# Reshaping a helical minibinder against a putative pre-16S rRNA nuclease

The starting design was a 93-residue minibinder that laid two helices against a putative pre-16S rRNA nuclease from Actinomycetota.

Target sequence: MRCLGLDLGAKRIGVALCDPDERVATPLQVVNRSKTKHDDYVAIRRVVEEYEAQAVVVGLPLNMSGKATAAAQSAMAEAEQLRSVLSVISVPVYVHDERLTTVSADRSLMEMQMKADARRRVVDKVAAAVMLQGFIDHRRNTSDRT

Starting binder sequence: HHLSPEEEEEERKKEIRAIAELLAGALKETKKKIEEAEGDPELRREYIRQYRYYVKLYREELEELREGGDEEEREFFREVEEYLEKAEEEERQ

Modelled complex:
Amino acid sequence: MRCLGLDLGAKRIGVALCDPDERVATPLQVVNRSKTKHDDYVAIRRVVEEYEAQAVVVGLPLNMSGKATAAAQSAMAEAEQLRSVLSVISVPVYVHDERLTTVSADRSLMEMQMKADARRRVVDKVAAAVMLQGFIDHRRNTSDRT
Amino acid sequence: HHLSPEEEEEERKKEIRAIAELLAGALKETKKKIEEAEGDPELRREYIRQYRYYVKLYREELEELREGGDEEEREFFREVEEYLEKAEEEERQ
């Protein structure tokens, strides 16, 4: 499936895309948060439609013990709301445990005030791509284990 | 309260190095993918394109550091540039 990966930040949503064969996850863009979360999800739906994504993957920032943090609980709640918005175009929403990703993006890095908007956008979309790559790698490994 | 110039520079360097660490991890994983795709030329080309993109971003972060980073950072960057050049040359043959 061509999947859209999301890194749900407080101010920005990092976006990545993979190929239809789920081999390569690539940084795509950044979506700035709107006044309402519903408008954020509508903006994501437009990206899904533009790139013809067949699924969306939301990263869950769990701690190393697997306990859901406040950030992970928020991400799960947003994934459920996003699932409702994307249901109108029949695009499923998956969640991915970010501990299963070989390269981790530190959430504190996403909260830094950086001088250059370009650097912020790099961090956000690279974090989304790293997460999405972990998701598609994990699916391939579990599929091979049938 | 107000940070000193030295404290502000230290915080800026921490930001740059944190981003560089993320990119270095992405580079290492993408290199593994290139090597694992040896029997799939189309997939290998896609990973090389992604590797090239991460090399560009890593270079930009080092340019924000005095002297282009420390000796370890410069050595790592030289290694990734050499790998990219080799991989791209192999794709042209």

On the binder's first helix, I19, L22 and L23 met a largely hydrophobic target surface that included M114, V123 and V126. The second helix ran along target residues R23 to P27, and its E61 and E64 formed salt bridges with target R119.

All structures and outcomes here came from computer prediction, not from experiments. Each design was compared with the parent sequence, the best found up to that point, and substitutions always refer to the binder.

## The helical face around target V126

The first design, L22->R with E61->Q, was predicted to diminish binding sharply. The model could not place it reliably. A charge had replaced the leucine against target A105 and V126, and a partner of target R119 had been neutralized; either could have been costly.

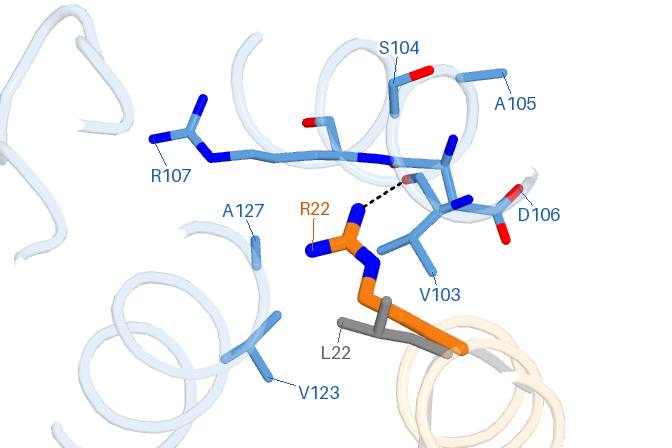
L22->R near target A105 and V123, with the old side chain gray, the new one orange and target residues blue. These views use one predicted model apiece and draw its polar contacts as dashes; the discussion ignores those that don't recur across predictions.

A18->M with Y53->E left predicted binding about the same, and the parent sequence stayed. Where alanine had grazed target L109, methionine reached target M110 and Q113, while glutamate gave up the tyrosine's contact with target P27. Gain and loss may have cancelled.

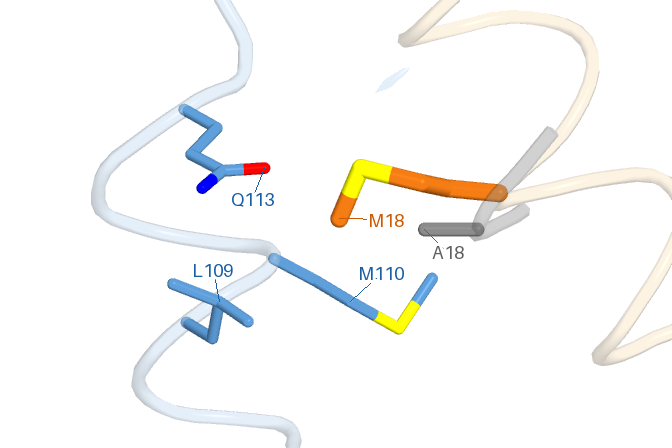
A18->M with target L109, M110 and Q113.

The calculation strongly disfavored L22->M, D40->N and L43->M, finding no dependable binding mode. Asparagine could not keep D40's salt bridge to target R23, and flexible methionines replaced leucines that had rested on target V126 and R23.

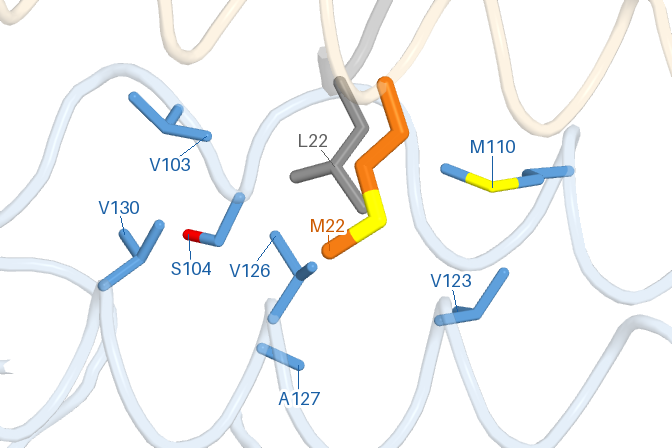
L22->M near target M110, V123 and V126.

Combining I19->F, L23->F and L57->F made the binder much less likely to bind, by the model, and left its position uncertain. The original side chains had covered target V122, V123 and V126, where there was perhaps too little room for the rings.

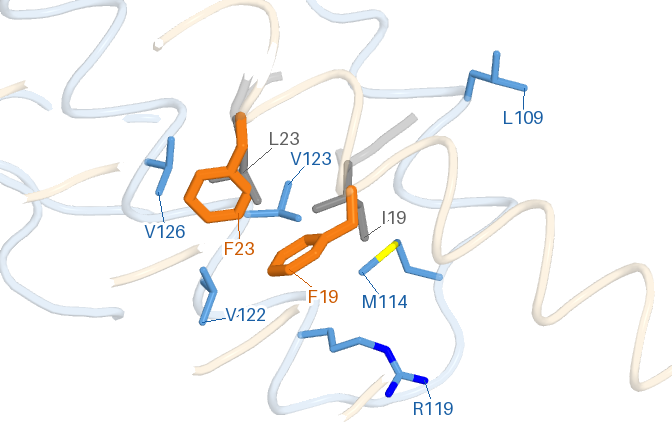
I19->F and L23->F near target M114, V122, V123 and V126.

## The strand and the polar margins

E29->F with Q50->E was expected to hurt considerably. Phenylalanine traded contact with target T102 for V103 and Q133, but E50 lost the hydrogen bond to the target's A25 backbone. Unlike glutamine, glutamate cannot donate a side-chain hydrogen bond, which may have mattered along this strand.

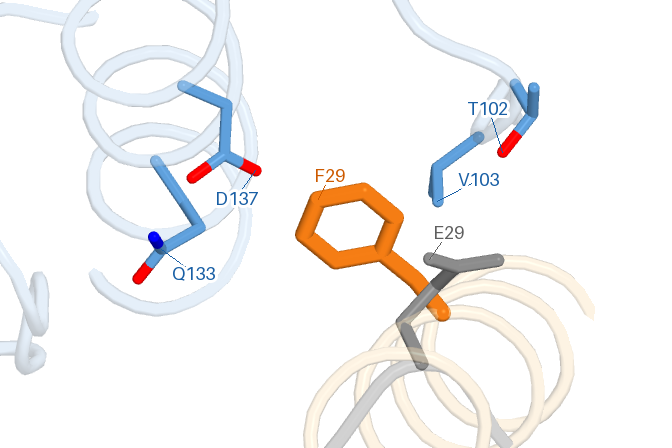
E29->F with target T102, V103 and Q133.

A large drop in predicted binding followed K33->N, L43->F and E61->Y. F43 added target D21 to its contact with R23, and Y61 lay against target R119 and V122. However, the salt bridges from K33 to target D137 and from E61 to target R119 disappeared, and the added packing apparently did not compensate.

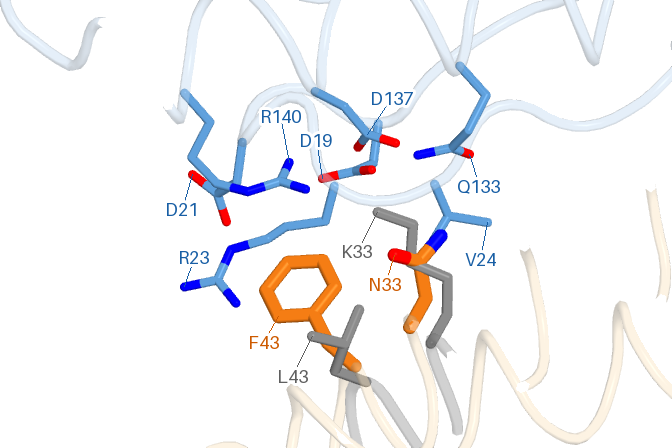
K33->N and L43->F with target D21, R23, Q133 and D137.

A18->N, L43->D and L57->W were heavily disfavored, and the model settled on no clear complex. Tryptophan may have crowded target V122, which L57 had touched, while aspartate offered target R23 a charge but less nonpolar surface than leucine.

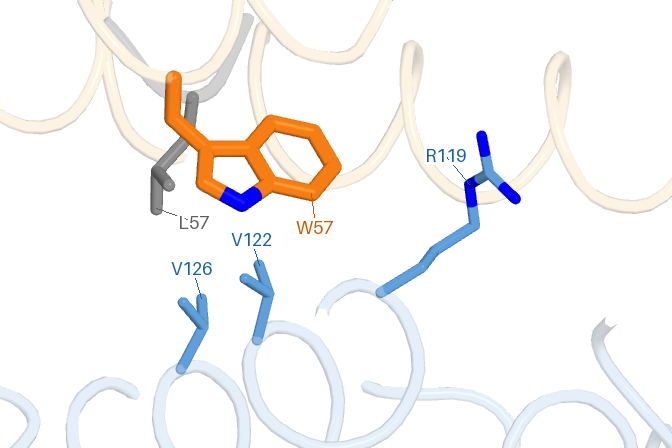
L57->W laid onto the earlier design's pose, near target R119, V122 and V126.

## Between target R119 and the strand

L23->T with E64->A was predicted to diminish binding greatly. Neither smaller side chain kept hold of the target, so both the hydrophobic contact with target V126 and E64's salt bridge to target R119 were lost.

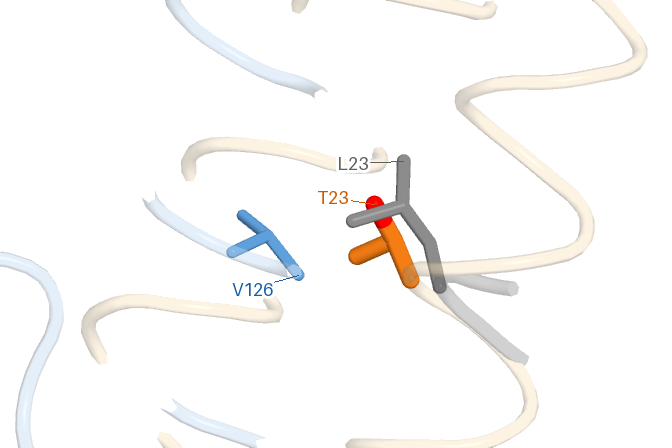
L23->T beside target V126.

I19->V with Q50->N was predicted to boost binding, and this design became the parent sequence. Valine kept target M114 and R119 but released V123. Asparagine retained the hydrogen bond to the target's A25 backbone, added one to T26 and rested against V24. Binder E15 also gained a salt bridge to target R119. The shorter amide plausibly fitted the strand better, although neither substitution was tried alone.

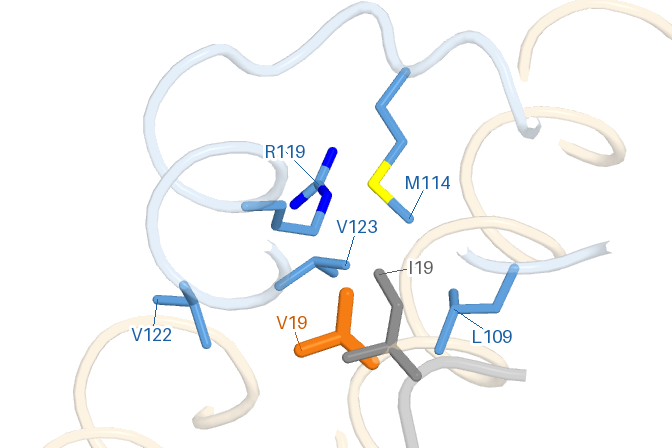
I19->V with target M114, R119, V122 and V123.

Next came A26->Q, E46->L and Y47->R, which together were expected to help and were carried into a new parent sequence. Glutamine reached target V126, which alanine had not. E46 had only brushed target V24, whereas leucine nestled against target D19, R23 and V24, probably benefiting from a nonpolar surface and no negative charge beside that aspartate.

There were costs too. R47 lost the tyrosine's hydrogen bond to the target's R23 backbone, binder K33 let go of target D137, and binder N50 lost its bond to target A25 while keeping the one to T26.

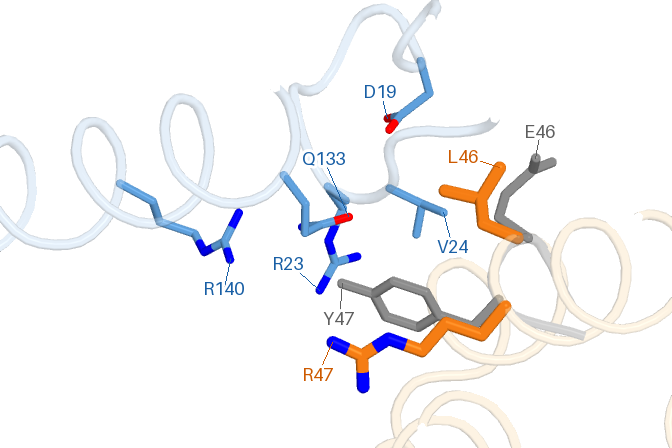
Y47->R and E46->L with target D19, R23 and V24.

Q26->A with E61->L was less likely to bind, by the model. Restoring alanine removed the contact with target V126, while leucine lay against target R119 as glutamate had, though without a complementary charge. Binder K33 regained its salt bridge, evidently not enough to offset these changes.

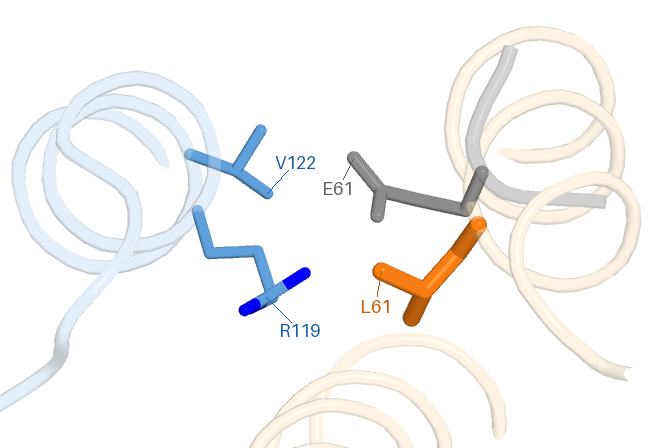
E61->L with target R119 and V122.

E29->V with L46->N was expected to hurt badly, and no trustworthy arrangement emerged. E29 had been only marginally in contact with target V103, so losing the leucine against target D19, R23 and V24 seemed the likelier cause.

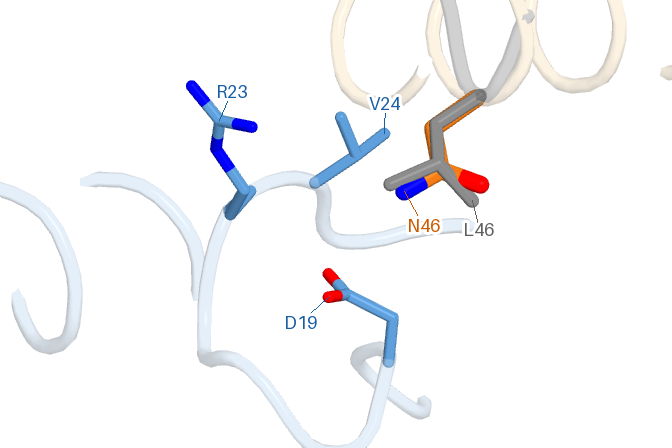
L46->N laid onto the earlier design's pose, near target D19, R23 and V24.

## The methionine-rich loop and the far end of the strand

The calculation neither favored nor disfavored A18->M, R59->E and E61->Q, so they were not kept. Methionine extended to target M110, Q113 and M114, position 59 stayed clear of the target, and Q61 loosened its contact with target R119. Once again, added contact at position 18 came with no net gain.

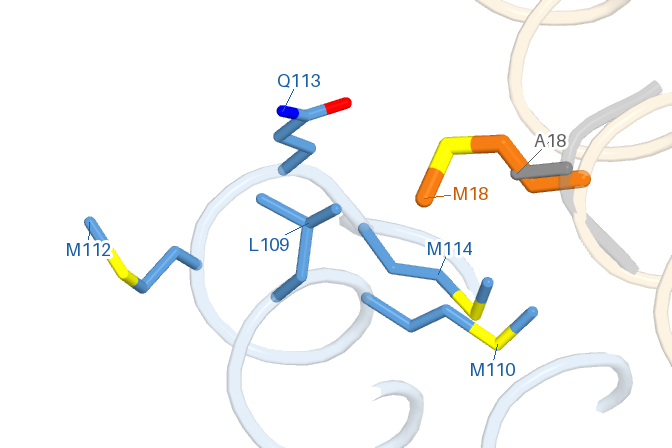
A18->M with target M110, Q113 and M114.

With R12->Q, L46->V and E64->L, predicted binding fell steeply and the binder had no well-defined placement. Glutamine removed a positive charge near target R119, which should have been harmless, but leucine removed a negative one there. Valine may also have been too short to replace L46 against target R23 and V24.

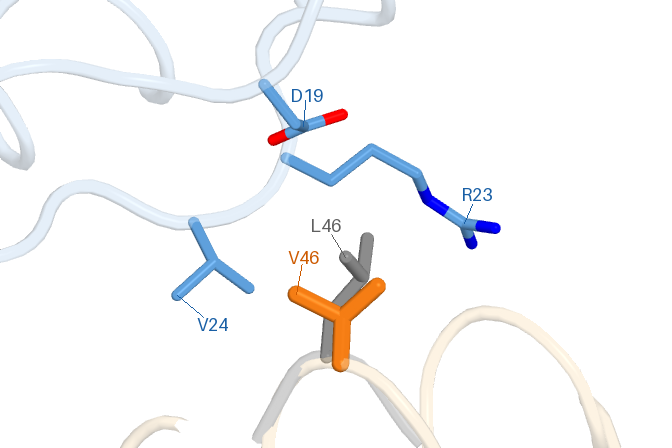
L46->V laid onto the earlier design's pose, near target D19, R23 and V24.

I16->L, L43->F and E64->R were predicted to diminish binding. F43 added target V24 to its contact with R23, but L16 slipped off target R119, and binder E15 lost its salt bridge to that residue. R64 sat against target R121, where like charges probably repelled.

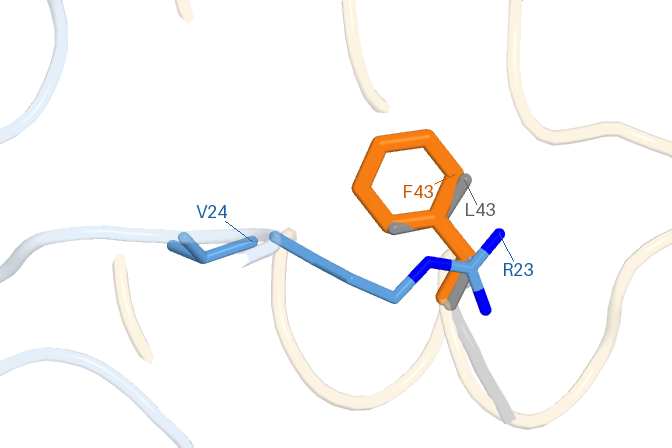
L43->F with target R23 and V24.

## The center of the interface

The design carrying A18->M, L23->F and Y53->M was far less likely to bind, by the model, and shifted on the target. M18 touched target M112 and F23 stayed against V122. M53 kept target T26 but lost the tyrosine's contact with P27 and hydrogen bond to K125, while binder E15 withdrew from target M114 and K115. Since Y53 had been replaced earlier without net loss, the bulk at position 23 was also a suspect.

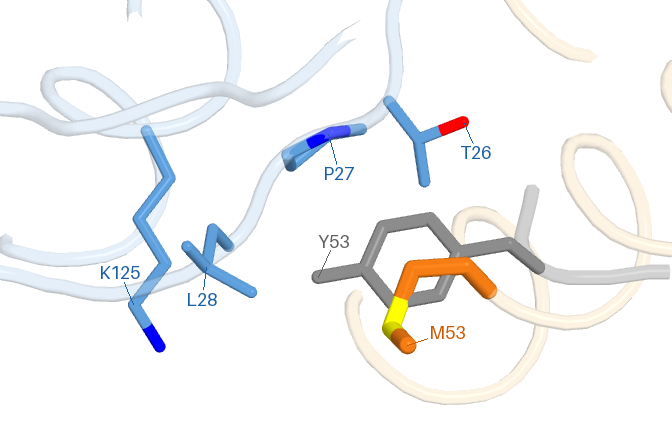
Y53->M with target T26, P27 and K125.

L22->F with L46->E was strongly disfavored by the calculation, and the binder adopted a different orientation. Phenylalanine kept target V123 and V126 and added M110, but E46 left target D19, R23 and V24 altogether. The ring's bulk, the restored negative charge or both may have displaced the binder.

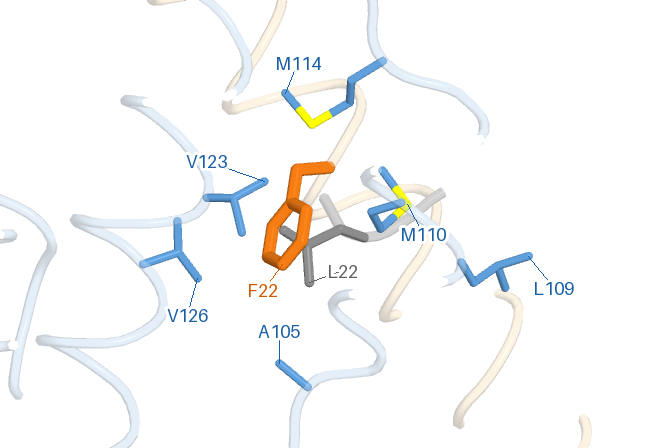
L22->F with target M110, V123 and V126.

E29->V with E61->F was expected to hurt. Valine lost a faint contact with target V103, and phenylalanine lay against target R119 as glutamate had. The contacts explained little, though losing a negative charge beside the arginine may have contributed.

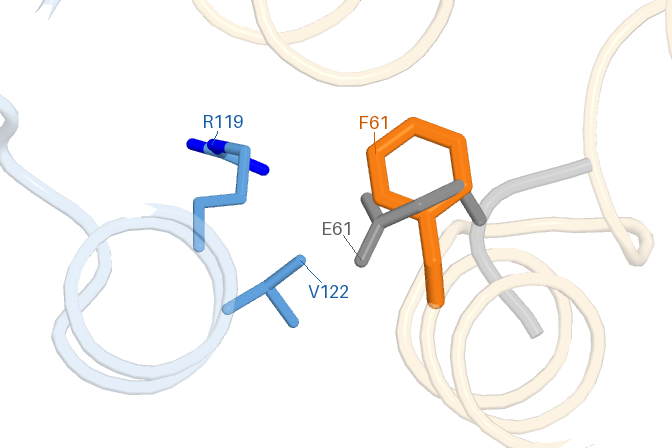
E61->F with target R119 and V122.

L22->I, L23->F and L57->F were predicted to diminish binding severely, leaving no credible docked structure. All remained hydrophobic, so shape was the probable difficulty: isoleucine branches closer to the backbone than leucine, and the rings needed more room around target V122.

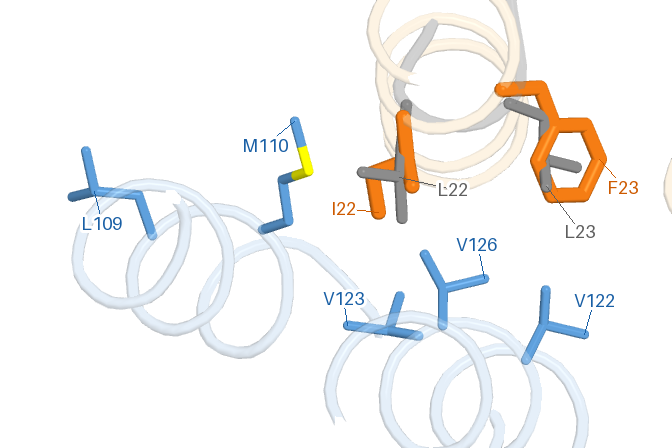
L22->I and L23->F near target V122, V123 and V126.

## What the predictions favor against this target

The best design carried I19->V, A26->Q, E46->L, Y47->R and Q50->N. It had a confidently modelled interface and was much more likely to bind than the starting design, by the model.

Final binder sequence: HHLSPEEEEEERKKEIRAVAELLAGQLKETKKKIEEAEGDPELRRLRIRNYRYYVKLYREELEELREGGDEEEREFFREVEEYLEKAEEEERQ

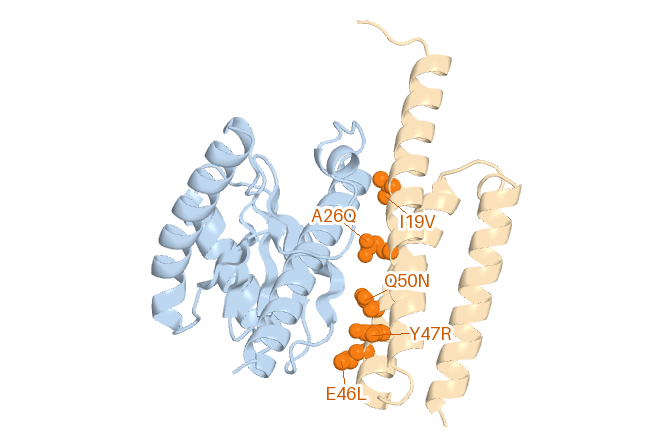
The final complex, with the target pale blue, the binder pale orange and side chains that differ from the start as orange spheres.

Because substitutions always came in groups, the preference at each position remains an inference. Against target M114, V122, V123 and V126, the predictions favored moderately sized aliphatic side chains, namely binder V19, L22 and L23, with Q26 reaching in beside them. Every design that altered L22, L23 or L57 was strongly disfavored, including those that stayed hydrophobic.

Along the target strand, the calculation favored leucines at binder positions 43 and 46, D40 paired with target R23, and a short amide at position 50 bonded to target T26. Binder Y53 and Y54 covered target P27. Around target R119, it favored I16 and an acidic neighborhood, with E15 forming a salt bridge and binding the target loop's backbone, and E61 close by.

The changes to avoid, by these predictions, were aromatic bulk at binder positions 19, 22, 23 and 57, a polar or smaller residue in place of L46, hydrophobic replacements for E61, and positive charge facing target R119 and R121.